# A nanobody against a bacterial GIY-YIG domain protein

The starting design was a 126-residue nanobody, which lay along the edge of a sheet in its target, a bacterial GIY-YIG domain-containing protein.

Target: MHYVYVIRDEEELYIGRTSNLRARIKSHNEGRNRSTKGHQWELIYYEAYKSPEDALKRENQLKKHGNAKRWLKERIMHSLQEDV

Starting nanobody: QVQLVESGGGLVQAGGSLRLSCAASGRTSSINAMGWFRQAQGKEREFVATITLRKGRTYYTNSVKGRFTISRDDATNTVYLQMNSLKPEDTAIYYCAANHFLFIDDPYDEDDYDYWGQGTQVTVSS

Co-folded model of the target and the binder:
Amino acid sequence: MHYVYVIRDEEELYIGRTSNLRARIKSHNEGRNRSTKGHQWELIYYEAYKSPEDALKRENQLKKHGNAKRWLKERIMHSLQEDV
Amino acid sequence: QVQLVESGGGLVQAGGSLRLSCAASGRTSSINAMGWFRQAQGKEREFVATITLRKGRTYYTNSVKGRFTISRDDATNTVYLQMNSLKPEDTAIYYCAANHFLFIDDPYDEDDYDYWGQGTQVTVSS
Repeated sequence: MHYVYVIRDEEELYIGRTSNLRARIKSHNEGRNRSTKGHQWELIYYEAYKSPEDALKRENQLKKHGNAKRWLKERIMHSLQEDV
Repeated sequence: QVQLVESGGGLVQAGGSLRLSCAASGRTSSINAMGWFRQAQGKEREFVATITLRKGRTYYTNSVKGRFTISRDDATNTVYLQMNSLKPEDTAIYYCAANHFLFIDDPYDEDDYDYWGQGTQVTVSS
């Protein structure tokens, strides 16, 4: 399975794609990823795709400007409002 | 709703300094980053700087690094842009902007900023 996920800290978000959620979140929190090091990340949302191409397309859609990111924020608004 | 009000713009000689302020009011507990964009006449609006309101992480466009400093006052929900060594190229309308969460891999994207001020004019004469 291929996952498109959202992680957060108190004030920042990151969107990523992986085949192994637990290993990737651990890697982020251990500072092994340049763009996300220096944070304590919590997984708040993921989508699962059988096709790696579908997961890639979805990740790109969420990272580009448009309605997909806005609709996702609305869908997970309670997860975004909780304290970390 | 969040309202943003800019102040501190004006006319200054090249090499001079200005300090812009942006005061946030309304549902300010819902915002986690505030920053500045600018628009010169005939150009697209561009990112200048942003600061996260809880941890104070700062992001700058390259052309202002070392000259501009963004800071916050937690007690008053106010963000400042200290602009030093001003150049004629810094002449623009400066807009305050705020968002609920900053996307870490693209802090420059104006479409992710949910609230905007009216703008304040900064003019740098040679």

All structures and binding effects here came from computation, and none was measured. Residues are numbered sequentially along each chain, not by an antibody scheme.

The nanobody's CDR2 loop faced an acidic turn, target Asp9 to Glu12. Its CDR3 paired backbone to backbone with target Glu11 and Leu13, then reached toward target Lys63, His65 and Lys69. Each mutant was made from the best design so far, called the template, and compared with it.

## 1. K55P, I104A and D105N

Binder Lys55 formed salt bridges with target Asp9 and Glu10. Binder Ile104 packed against target Tyr14 and Trp41, and binder Asp105 paired with target Lys63. Together, the substitutions brought a loss of predicted affinity. No reliable pose emerged, but removing both a complementary charge and nonpolar bulk could explain the loss.

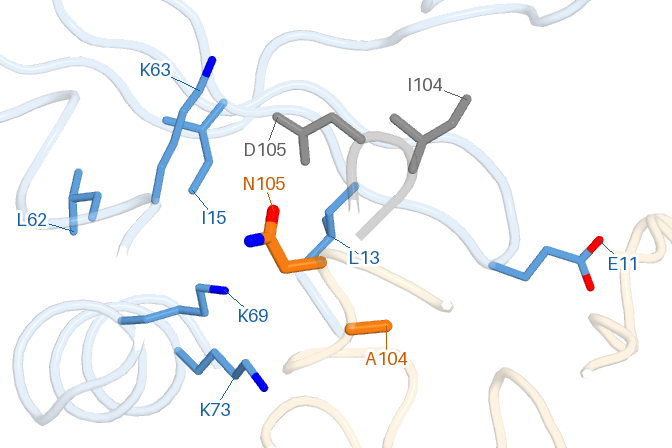
I104A and D105N overlaid on the template's pose near target Leu13, Ile15 and Lys63, with old side chains gray, new ones orange and target residues blue. Here and below, any dashes link polar atoms that lie close in one sampled model; the text follows the consensus of the predictions, so the two can differ.

## 2. R57Q

Binder Arg57 made a salt bridge with target Glu12 and hydrogen bonds to target His39 and the Gly38 backbone. The binder carrying R57Q underperformed the template in predicted binding. Its placement was uncertain, but this lone substitution suggested that arginine's charge and reach mattered, since glutamine is neutral and shorter.

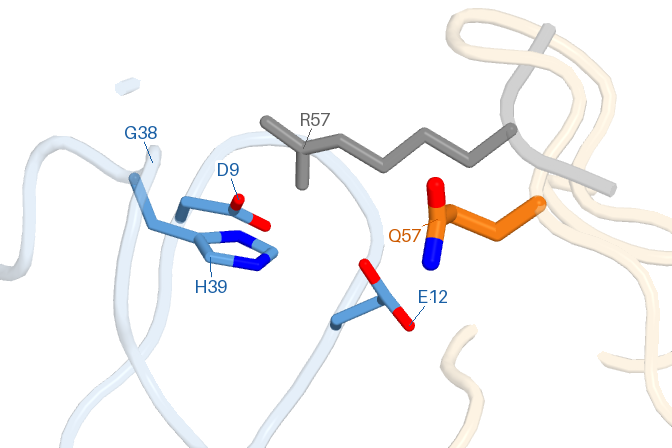
R57Q with target Asp9, Glu12, Gly38 and His39.

## 3. L53M, D109N and D111N

The backbone of binder Leu53 hydrogen-bonded to target Glu11, while binder Asp109 and Asp111 touched target His65. Predicted binding worsened. Without a dependable pose, the cause remained open, though two negative charges had vanished near a lysine-rich surface.

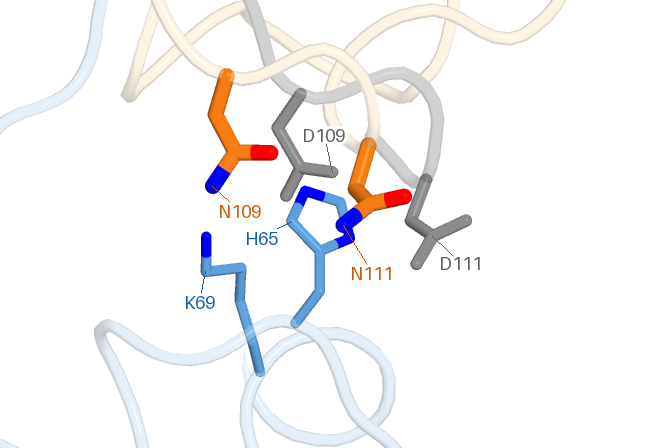
D109N and D111N with target His65 and Lys69.

## 4. N32G, T52P and G56N

All three binder positions bordered target Glu11: Asn32 packed against it, Thr52 hydrogen-bonded to it and Gly56 grazed it. The mutant's modelled engagement likely faded. It had no well-defined pose. Proline lacks threonine's hydroxyl, and any of these substitutions might have reshaped a loop.

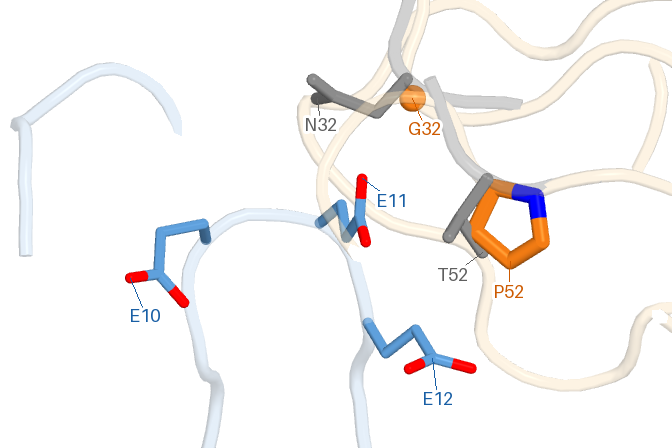
T52P and N32G overlaid on the template's pose, with target Glu10, Glu11 and Glu12.

## 5. Y59N

Binder Tyr59 hydrogen-bonded to target Glu12. Y59N seemed to leave predicted affinity intact, and the template stayed. Asn59 made no lasting contact, so that bond looked dispensable, perhaps because binder Arg57 also engaged the same glutamate.

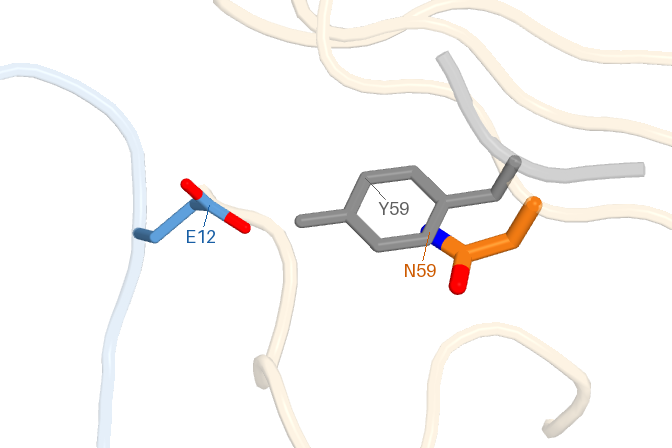
Y59N with target Glu12.

## 6. R54L, R57Y and D111G

Binder Arg54 lay against target Glu10 and Glu11, binder Arg57 paired with target Glu12, and binder Asp111 touched target His65. This mutant was a weaker predicted binder than the template. It could not be placed reliably, but stripping two positive charges from beside the acidic turn was a plausible cause.

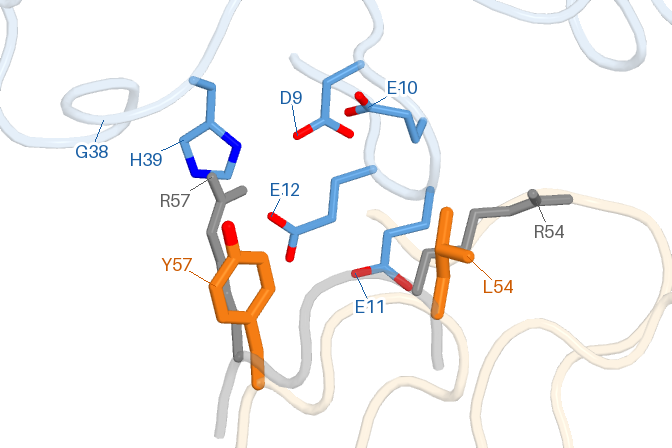
R57Y and R54L with target Asp9 through Glu12, Gly38 and His39.

## 7. L53P and R54T

Binder Leu53 and Arg54 both hydrogen-bonded to target Glu11 through their backbones. Replacing them lowered predicted affinity. The pose was unresolved. Proline, rigid and without an amide hydrogen, may have disturbed those bonds, while threonine gave up a positive charge.

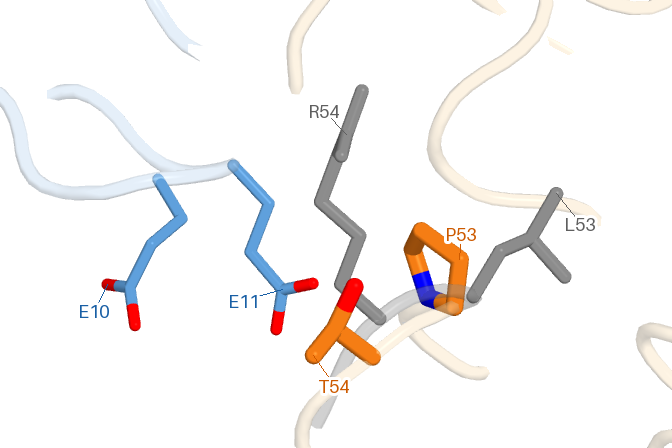
R54T and L53P with target Glu10 and Glu11.

## 8. I104Y

Binder Ile104 paired its backbone with target Leu13 and rested against target Tyr14 and Trp41. With I104Y, the binder roughly matched the template in predicted binding and was not adopted.

Tyr104 kept those contacts, reached target Thr36 and His39, and hydrogen-bonded to the target's Ser35 backbone. However, binder Asp105 lost target Tyr14 and Lys63, and binder Asp109 lost its bond to target His65. Gains and losses may have cancelled.

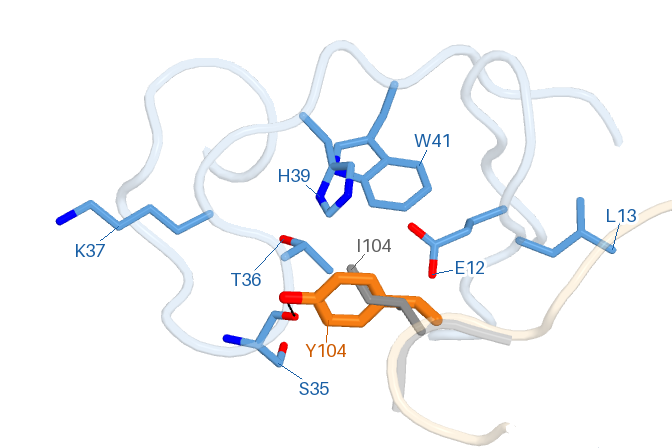
I104Y with target Leu13, Ser35, Thr36, His39 and Trp41.

## 9. T52Q and D105E

Binder Thr52 hydrogen-bonded to target Glu11, and binder Asp105 contacted target Tyr14 and Lys63. The computed verdict was weaker binding. No trustworthy pose resulted. Both replacements were polar but longer, so either might have overshot its partner.

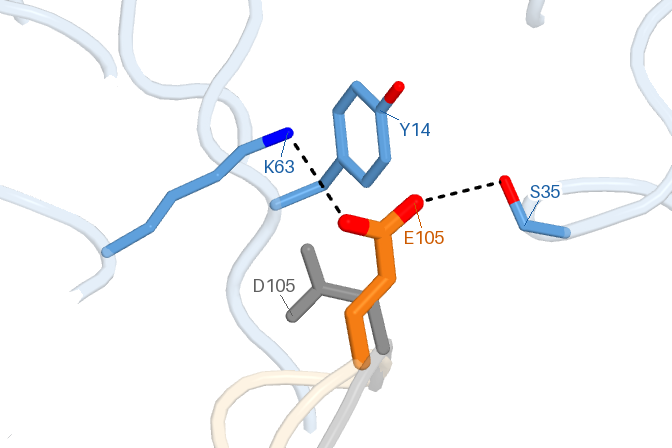
D105E with target Tyr14, Ser35 and Lys63.

## 10. L102F and I104L

Binder Leu102 and Ile104 supplied the backbone pairing with target Glu11 and Leu13. Engagement was predicted to fade in this mutant. Its position was uncertain, and with both side chains still hydrophobic, altered shape was a possible cause.

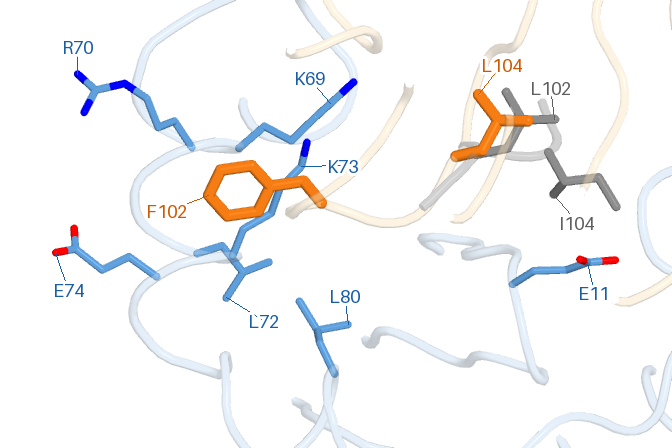
I104L and L102F overlaid on the template's pose, with target Glu11, Lys69, Lys73 and Leu80.

## 11. R57Q, F101G and D111L

Binder Phe101 nestled among target Arg8, Glu11, Glu12, Leu13 and Leu80. Binder Arg57 paired with target Glu12, and binder Asp111 touched target His65. These substitutions seemed to diminish predicted affinity, leaving no credible pose. R57Q had already done that alone, so the cost of deleting the aromatic ring could not be separated.

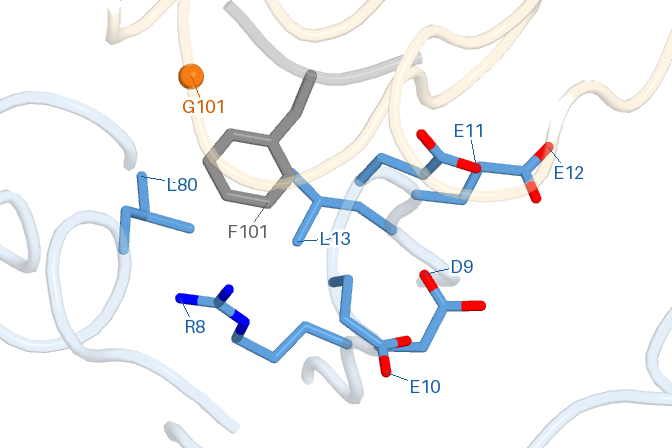
F101G overlaid on the template's pose, with target Arg8, Glu11, Leu13 and Leu80.

## 12. F103G, D105R and D106S

Binder Phe103 covered target Leu13, Ile15, Lys69 and Lys73. Binder Asp105 paired with target Lys63, and binder Asp106 brushed target His65. The mutant was expected to bind more weakly than the template. Its pose was unsettled, but glycine probably uncovered a nonpolar patch, and arginine may have repelled target Lys63.

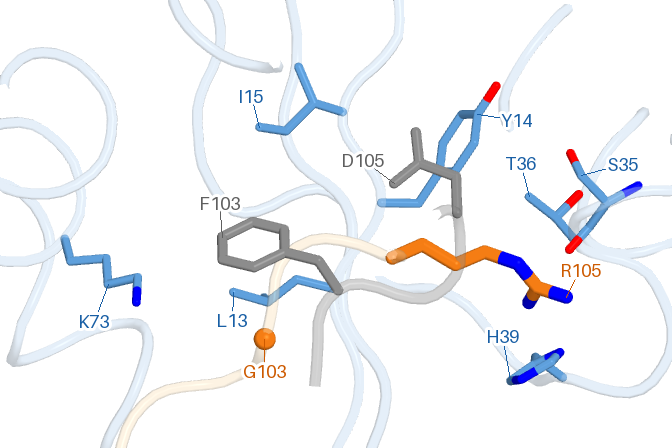
D105R and F103G overlaid on the template's pose, with target Leu13, Tyr14, Ile15 and Lys73.

## 13. F103Y and I104T

Binder Phe103 and Ile104 packed on either side of the target strand running from Leu13 to Ile15. Predicted affinity came out about level, so the template remained.

Tyr103 kept its packing except against target Lys73. Thr104 preserved the backbone pairing and traded target Tyr14 and Trp41 for a hydrogen bond to target Glu12. Binder Lys55 lost its bridge to target Asp9, and binder Asp109 left target His65. New polar bonding perhaps offset the losses.

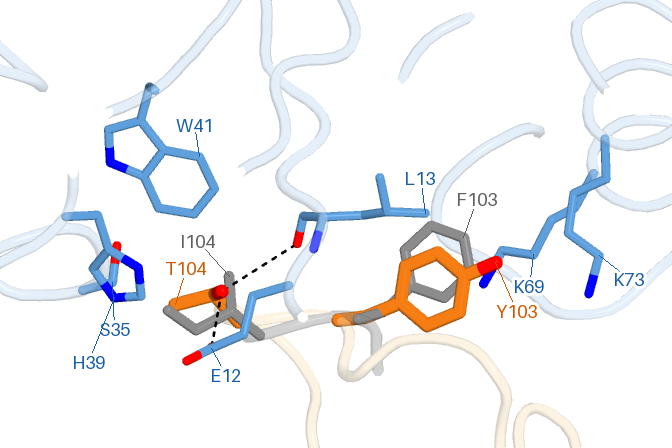
I104T and F103Y with target Glu12, Leu13, Trp41, Lys69 and Lys73.

## 14. N32D, D105N and D106T

Binder Asn32 touched target Glu11, binder Asp105 contacted target Tyr14 and Lys63, and binder Asp106 skimmed target His65. This mutant far outperformed the template in predicted binding and replaced it.

Asp32 still touched target Glu11. Asn105 gave up the salt bridge but packed against target Tyr14, Ile15 and Lys63 and hydrogen-bonded to the Ile15 backbone. Thr106 also settled against target Lys63. The binder's backbone gained bonds to target Lys73 and Arg70, although binder Asp112 lost its bridge to target Lys69.

Unlike aspartate, asparagine can donate a side-chain hydrogen bond, which may have helped seat CDR3. Still, no substitution was isolated, and D105N had also appeared in the weaker mutant 1.

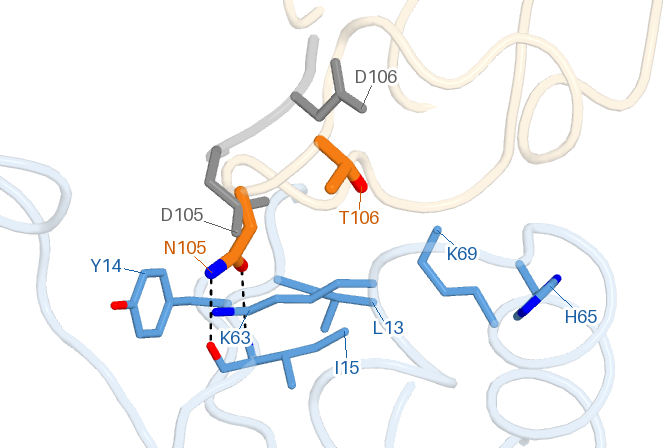
D105N and D106T with target Tyr14, Ile15, Lys63 and His65.

## 15. S29F

Binder Ser29, in CDR1, had no persistent target contact. Predicted binding improved, and S29F joined the template. Phe29 made no persistent contact either, while the salt bridge to target Asp9 passed from binder Lys55 to Arg57. The contacts did not explain the gain.

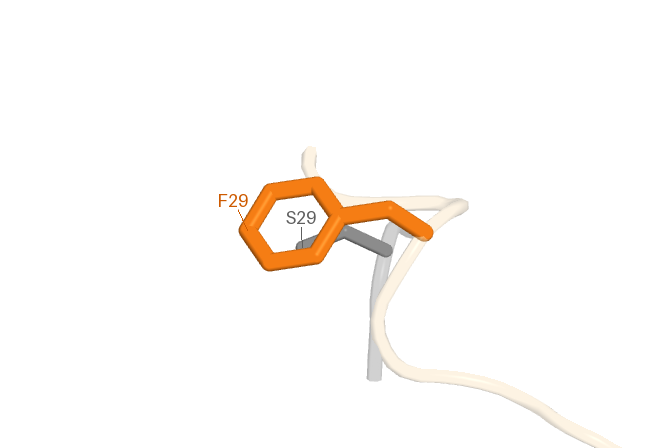
S29F, with no target residue close enough to draw.

## 16. I31V and D109N

Binder Ile31 had no stable target contact. Binder Asp109 now touched target His65 and formed a salt bridge with target Lys69. The mutant's modelled engagement likely intensified, and both substitutions were kept.

Val31 also lacked stable contact. Asn109 hydrogen-bonded to the target's Lys64 backbone, and binder Asp112 regained target Lys69. Binder Lys55 lost its bridge to target Glu10, and binder Phe101 shed some packing. The exchange at target Lys69 may have helped, but D109N was never tested alone and had also been part of the weaker mutant 3.

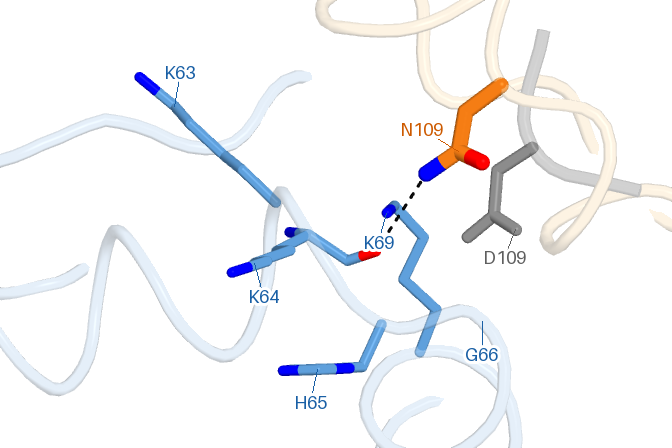
D109N with target Lys64, His65 and Lys69.

## What the target wanted

The best design carried S29F, I31V, N32D, D105N, D106T and D109N. It was predicted to bind far better than the starting nanobody, with a confidently modelled interface.

Final nanobody: QVQLVESGGGLVQAGGSLRLSCAASGRTFSVDAMGWFRQAQGKEREFVATITLRKGRTYYTNSVKGRFTISRDDATNTVYLQMNSLKPEDTAIYYCAANHFLFINTPYNEDDYDYWGQGTQVTVSS

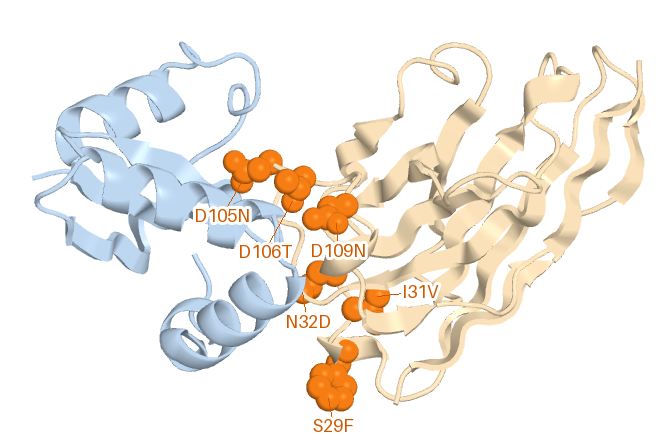
The final complex, with the target pale blue, the binder pale orange and side chains differing from the start as orange spheres.

The predictions favored a positively charged CDR2 against the target's acidic turn. Binder Arg57 had the clearest support, alongside Arg54, Lys55 and the small hydroxyl-bearing Thr52. In CDR3, they favored backbone pairing through binder Leu102 and Ile104, with aromatic rings at 101 and 103 covering target Leu13, Ile15 and Leu80. Binder position 104 tolerated tyrosine, or threonine alongside Tyr103, and Tyr59 was replaceable.

Farther along CDR3, the preferred combination had neutral polar residues at 105, 106 and 109, with the two asparagines bonding to target backbone. Binder Asp112 and Asp114 paired with target Lys69 and Arg70.

The predictions argued against losing binder Arg57. More tentatively, since these substitutions came only in combinations, they disfavored prolines in CDR2, glycine in place of either aromatic ring, and long charged side chains at binder position 105.